The starting design is a 63-residue helical minibinder aimed at a ThiJ/PfpI domain-containing protein from Clostridium.

Target: MKKIALFIFEGMADYQITFSSHLISSSGAYELVTISYDKNPVKGVSGITYMPDMVLEDIEYEDFEGIIIPGGWNGDYRNELGNLILYFKDNNKLVAGICGAGTVYLAKSGALENVTYTTPIKKWTEKYKETFGEEDPFNRENYVKAHIAKDLNVITARGNSFIDFSMEICDFLNLFEDKKEKETFRKMFS

Starting design: MKNRLFKINVLRLIVAIHFSKMSDEEYEEVMKLIDELRKTKDEEEARRIYNKILKMLMEIVAR

Here is the predicted structure of the unmutated complex.
Amino acid sequence: MKKIALFIFEGMADYQITFSSHLISSSGAYELVTISYDKNPVKGVSGITYMPDMVLEDIEYEDFEGIIIPGGWNGDYRNELGNLILYFKDNNKLVAGICGAGTVYLAKSGALENVTYTTPIKKWTEKYKETFGEEDPFNRENYVKAHIAKDLNVITARGNSFIDFSMEICDFLNLFEDKKEKETFRKMFS
Amino acid sequence: MKNRLFKINVLRLIVAIHFSKMSDEEYEEVMKLIDELRKTKDEEEARRIYNKILKMLMEIVAR
Repeated sequence: MKKIALFIFEGMADYQITFSSHLISSSGAYELVTISYDKNPVKGVSGITYMPDMVLEDIEYEDFEGIIIPGGWNGDYRNELGNLILYFKDNNKLVAGICGAGTVYLAKSGALENVTYTTPIKKWTEKYKETFGEEDPFNRENYVKAHIAKDLNVITARGNSFIDFSMEICDFLNLFEDKKEKETFRKMFS
Repeated sequence: MKNRLFKINVLRLIVAIHFSKMSDEEYEEVMKLIDELRKTKDEEEARRIYNKILKMLMEIVAR
């Protein structure tokens, strides 16, 4: 069964990716695999503790069809995550990030340089610098004012658009029969 | 039928979301049809059952 990576970390906005996780893990087509820098438990903003399935260092990139990154206010971005993101970007596999950390980590990796994207972070103010670092990682020329953006294999979203985020991920993963089915299901999730 | 298991599990999720809008009779009928969809091997019958479930659920959701 093909694998989808869910990158998890301390303080992630887990509510933003659990709907996606439900749809993917119940699809019969993909296995959802939680990945972190180490095996230490992580706590989401929900208060739920998650045990990573795998550490990033140990994964075989070719076994995976993409990555999903939740929002959150955690500045621990490492180059090894960026390498994984760019592997998926360059191999036309899923690259999806939502809200704060989800779009910041994609930007830091370089995955957003040549695609249109959205993010809640309109300006790189002091609060973002304190958490994520001094340098604005976003190519602002490619920013679109939207709740969700999809360009090639890259999906980005505002945090409150987590249902549409799930719909675009499932659409990329070819889980819907057609656009009519996708729209019918979308309406019934609201 | 493309991704039959996915369809089944999404339909079950929709039922769970809108459970309180359903009469006991509607719930039983929808869940029976979902089980039939899972079991039937005939693709034309599977499509008929799927479309019937969708029509029922769209009506319930619209209330």

The binder's first helix lays F6, V10, L13, I14 and I17 along a hydrophobic patch formed by the target's F19, L175, F176, F185, M188 and F189. From the third helix, M58 and V61 also reach target M188. Binder K7, R47 and Y50 make polar contacts with target E177 and E181, while K2 and N3 hydrogen-bond to the target loop around N174. All structures and binding effects here are computed, not measured in a laboratory.

## Trial 1

The replacements are K2→S, F6→K and I14→L. Binder K2 hydrogen-bonds to the target's N174 loop, F6 rests against target S27, L175 and F176, and I14 meets F185, M188 and F189.

Under these replacements, predicted affinity goes down sharply, and no reliable binding arrangement emerges. Putting lysine's charge into a hydrophobic contact is a plausible cause, but the three effects cannot be separated. None is kept.

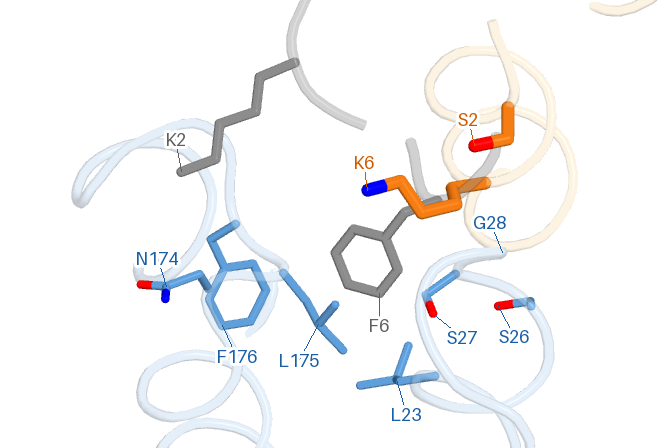
F6→K and K2→S near target S27, N174, L175 and F176, with old side chains gray, new ones orange and target residues blue. These views use one predicted model apiece and draw its polar contacts as dashes; the description keeps to bonds found in a majority of the models.

## Trial 2

I17→M changes a first-helix residue that leans on target F189.

Once it is made, the binder is expected to grip about as tightly as the working design does. Methionine keeps the same contact, so one nonpolar side chain seems to stand in for the other. I17 stays.

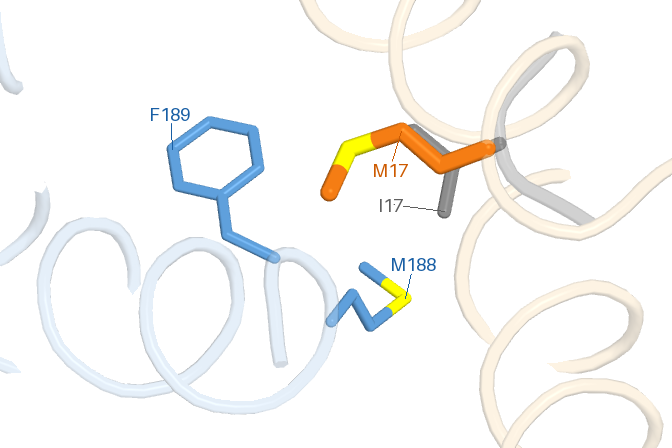
I17→M beside target M188 and F189.

## Trial 3

N3→S alters the binder's opening loop, where asparagine hydrogen-bonds to the backbone of target N174 and L175.

In simulations, the variant is predicted to bind less favorably than the working design. Serine only grazes L175 and is probably too short to make those bonds. New contacts elsewhere, binder F6 with target C170 and binder L57 with target M188, do not compensate. N3 stays.

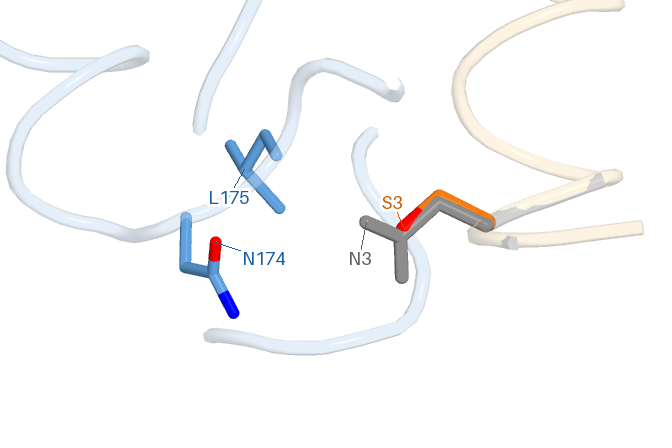
N3→S beside target N174 and L175.

## Trial 4

V15→T changes a first-helix residue with no lasting target contact.

Going by the prediction, this mutant looks like an improvement, and it becomes the working design. Threonine makes no steady contact either, but binder K2 now lies against target F176, and binder L13 against target H22. Any benefit is presumably indirect.

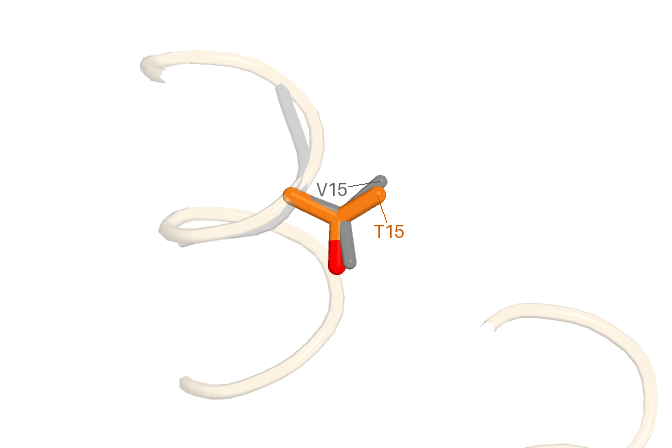
V15→T, with no target residue close enough to draw.

## Trial 5

This trial combines I14→L, I17→K and S20→K. In the working design, I14 touches target M188 and F189, I17 just brushes F189, and S20 has no steady partner.

As modelled, the replacements render the binder neither more nor less potent. L14 adds target F185, K17 hydrogen-bonds to the backbone of F189, and K20 stays clear of the target. Extra contacts evidently do not guarantee a gain, and the working design is unchanged.

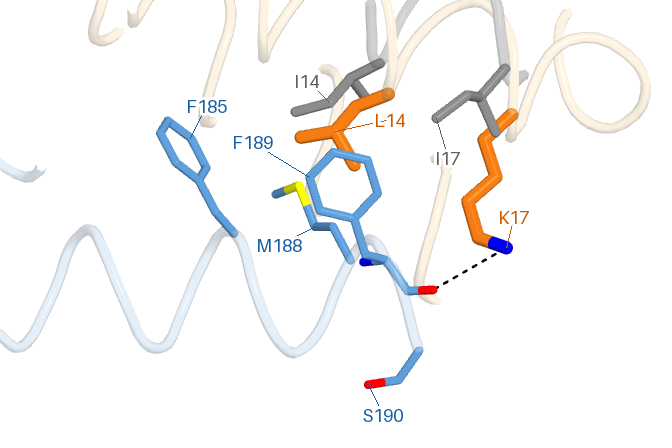
I14→L and I17→K beside target F185, M188, F189 and S190.

## Trial 6

I14→L and I17→K now come without the replacement at 20, again changing the isoleucines near target M188 and F189.

Under this pair, predicted affinity goes up, and both are carried forward. L14 reaches target F185 as well as M188 and F189, and binder Y50 also gains F185. K17 lies along M188 and F189 and hydrogen-bonds to the latter's backbone. Lysine may suit this spot because its carbon chain can cover nonpolar surface while its tip finds a polar partner, though neither replacement can be credited alone. Comparison with trial 5 suggests that K20 offsets the gain in this setting.

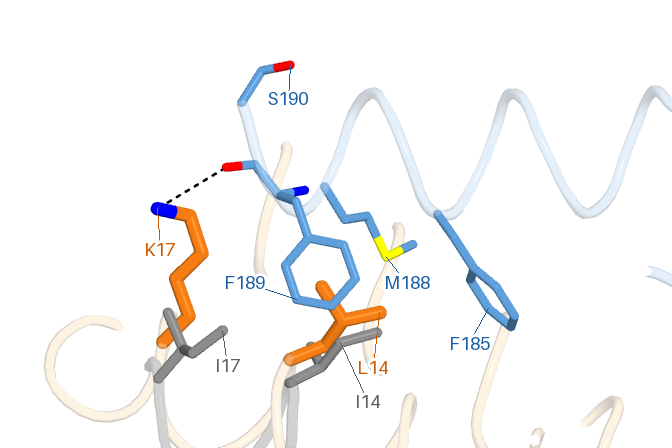
I14→L and I17→K with target F185, M188, F189 and S190.

## Trial 7

L13→S replaces a leucine nestled against target F19, H22 and F189.

Once it is made, the binder is predicted to hold on more loosely. Serine hydrogen-bonds to H22 and still touches F189, but loses F19. The new bond apparently cannot repay the lost hydrophobic contact, so L13 stays.

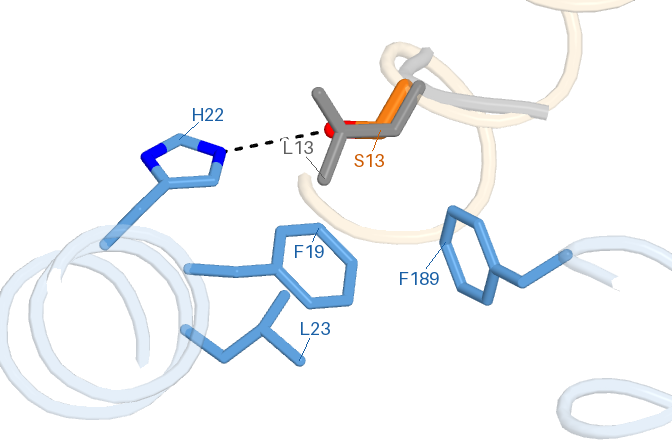
L13→S among target F19, H22, L23 and F189.

## Trial 8

I8→V and S20→K in the first helix come with M22→F in the following loop. None of the old residues contacts the target steadily.

In simulations, this variant is predicted to bind more favorably, and it becomes the working design. The new residues also stay off the target, so contacts do not explain the gain. An effect on the binder's own fold is possible, but no single replacement can take the credit.

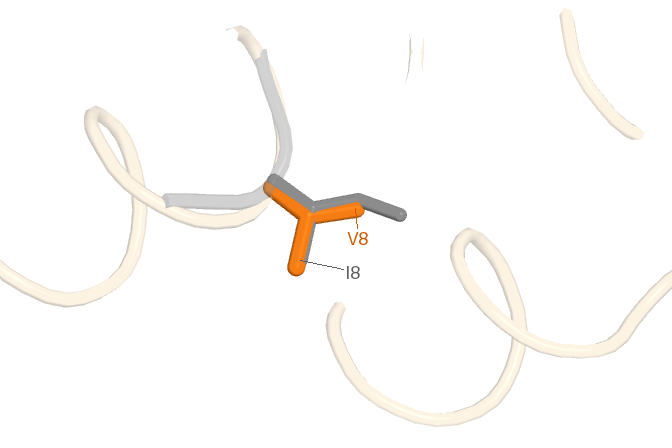
I8→V, with no target residue near enough to show.

## Trial 9

The replacements are L5→E, L14→M and Y50→W. Binder L5 skims target S26, S27 and G28, and L14 sits against F185, M188 and F189. Binder Y50 hydrogen-bonds to target E181 and touches F185.

As modelled, the mutant looks like a large step backward, with no dependable docking to inspect. Tryptophan is bulkier than tyrosine and lacks its hydroxyl, but the added charge at 5 or the altered shape at 14 could also be responsible. None is kept.

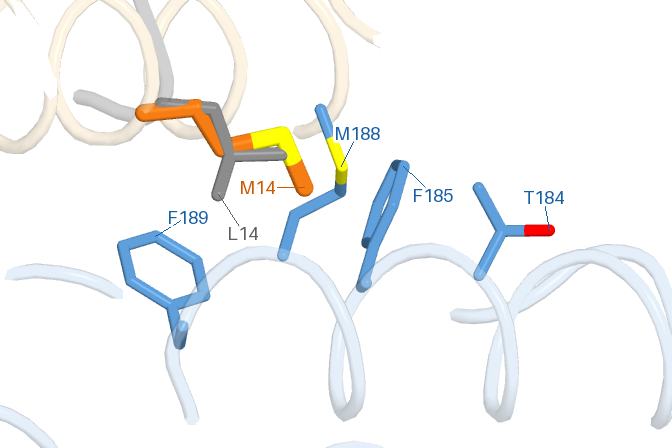
L14→M beside target T184, F185, M188 and F189.

## Trial 10

K2→S is paired with L14→I. Binder K2 rests on target N174, and L14 on F185, M188 and F189.

The pair is predicted to render the binder far less potent and is dropped. S2 leaves N174 and just brushes target E177. I14 keeps leucine's partners, yet binder N9 loses target H22 and binder K17 loses target M188. Earlier working designs tolerated I14, which casts suspicion on S2 without isolating it.

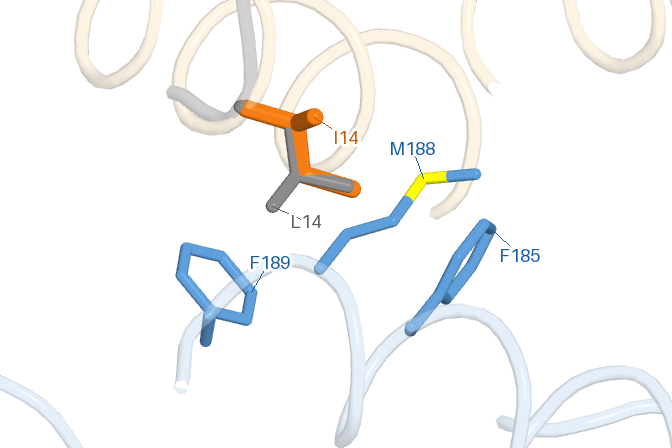
L14→I beside target F185, M188 and F189.

## Trial 11

L5→D and F6→L change neighbors in the first helix. L5 lightly touches target S26 to G28, while F6 contacts S27, C170, L175 and F176.

Under these replacements, computed affinity falls steeply, and neither is kept. D5 remains marginal. L6 holds target L175 and F176 and gains L23, but loses S27 and C170, and binder N3 loses its bonds to the target backbone. Leucine may fill this site less well than an aromatic ring, although the aspartate could share the blame.

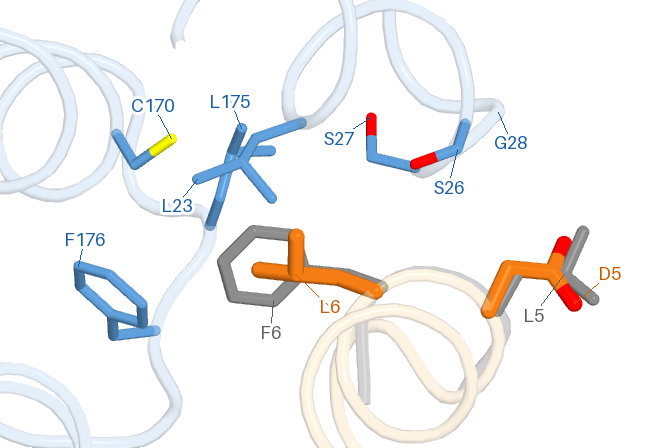
F6→L and L5→D near target S26, S27, C170, L175 and F176.

## Trial 12

Y50→V replaces the third-helix tyrosine that hydrogen-bonds to target E181 and leans on F185.

Once it is made, the binder is expected to grip far more loosely. Valine reaches neither partner, and binder R47 loses its salt bridge to target E177, which binder K2 now contacts. Tyrosine's reach, ring and hydroxyl seem to anchor this side of the interface, so Y50 stays.

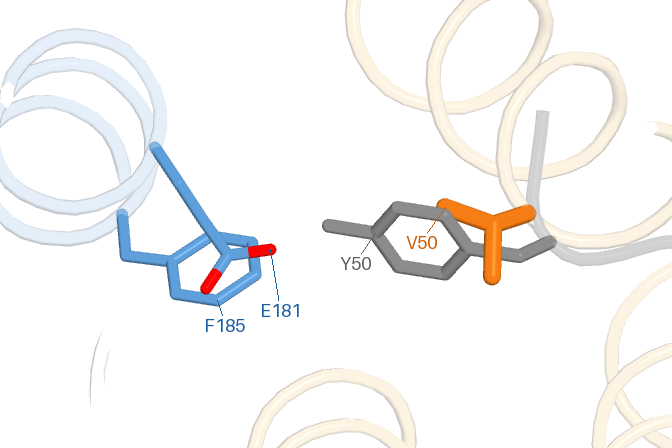
Y50→V with target E181 and F185.

## Trial 13

L14→F changes only the residue that meets target F185, M188 and F189.

In simulations, the variant is predicted to bind much less favorably and finds no convincing placement. The rigid ring is probably too large for a space that accommodates leucine or isoleucine. L14 stays.

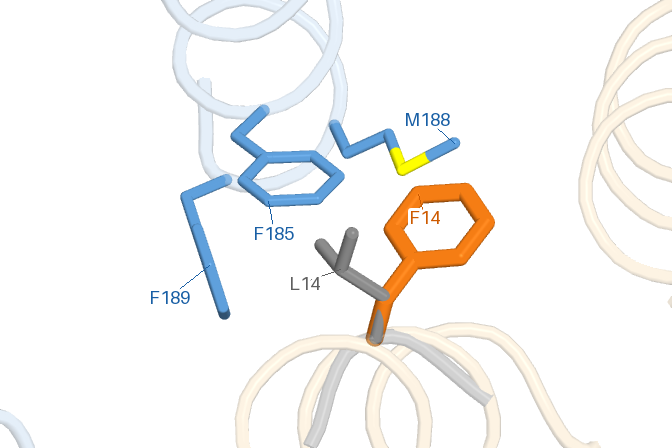
L14→F beside target F185, M188 and F189.

## Trial 14

The replacements are N9→L, L13→E and V61→D. Binder N9 hydrogen-bonds to target H22 and S26, L13 contacts F19, H22 and F189, and V61 touches M188.

On the computed evidence, this mutant looks like a major setback and is discarded. L9 lies against target H22, L23 and S26 without the hydrogen bonds. E13 bonds to H22 but loses F19, and D61 sets a charge against M188. Each plausibly mismatches its surroundings, but their individual costs are unknown.

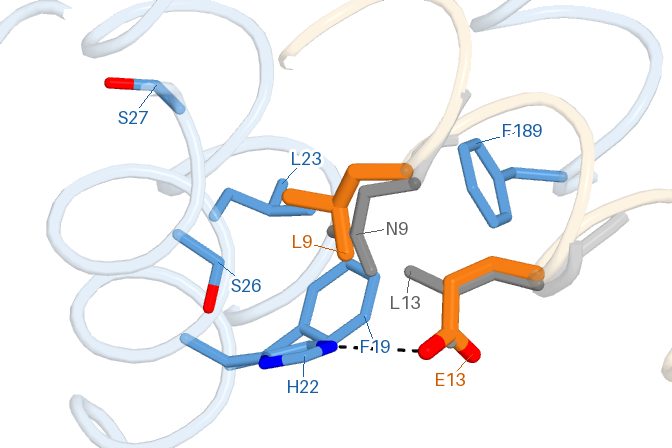
N9→L and L13→E near target F19, H22, S26 and F189.

## Trial 15

L13→V comes with M58→I. L13 touches target F19, H22 and F189, while M58 in the third helix touches target T184 and M188.

Together they are expected to render the binder much less potent, and neither is kept. I58 retains methionine's partners, but V13 holds only F189. Binder N9 also loses target H22, and binder K17 loses target M188. Valine may simply be too short, consistent with serine at 13, though a cost from I58 cannot be excluded.

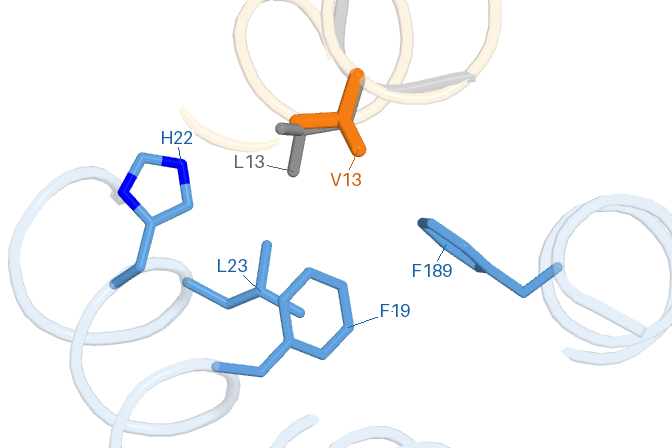
L13→V among target F19, H22, L23 and F189.

## What this target wants

The best design is the one from trial 8, carrying I8→V, I14→L, V15→T, I17→K, S20→K and M22→F. It is predicted to bind far better than the starting design, with a confidently modelled interface.

Final design: MKNRLFKVNVLRLLTAKHFKKFSDEEYEEVMKLIDELRKTKDEEEARRIYNKILKMLMEIVAR

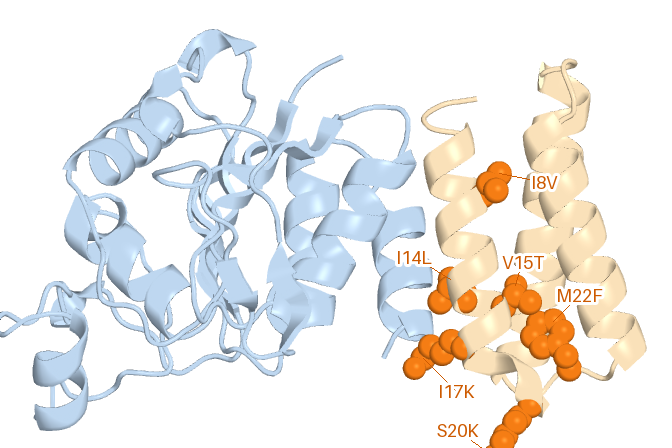
The final complex, with the target pale blue, the binder pale orange and side chains that differ from the start as orange spheres.

The predictions favor a closely fitted hydrophobic face on the binder's first helix. L13 reaches target F19, H22 and F189, and L14 meets F185, M188 and F189, with K17 alongside. F6 covers target L175 and F176, though the evidence for it comes only from combined replacements. V10, L57, M58 and V61 extend the nonpolar contact.

Around that face, the predictions favor polar groups with enough reach: binder N3 for the backbone of target N174 and L175, and binder Y50 for target E181 and F185. The best design also keeps N9 bonded to target H22 and S26, H18 bonded to the backbone of M188, and K7 and R47 facing the target's glutamates, though none of these is tested alone.

The clearest things to avoid are shortening binder residues 3, 13 or 50 and placing a bulky ring at 14. Variants with charges at 6, 13 or 61, or with serine at 2, also fare poorly, though always in combination. Positions off the interface are worth exploring, since replacements there can improve predicted binding without touching the target.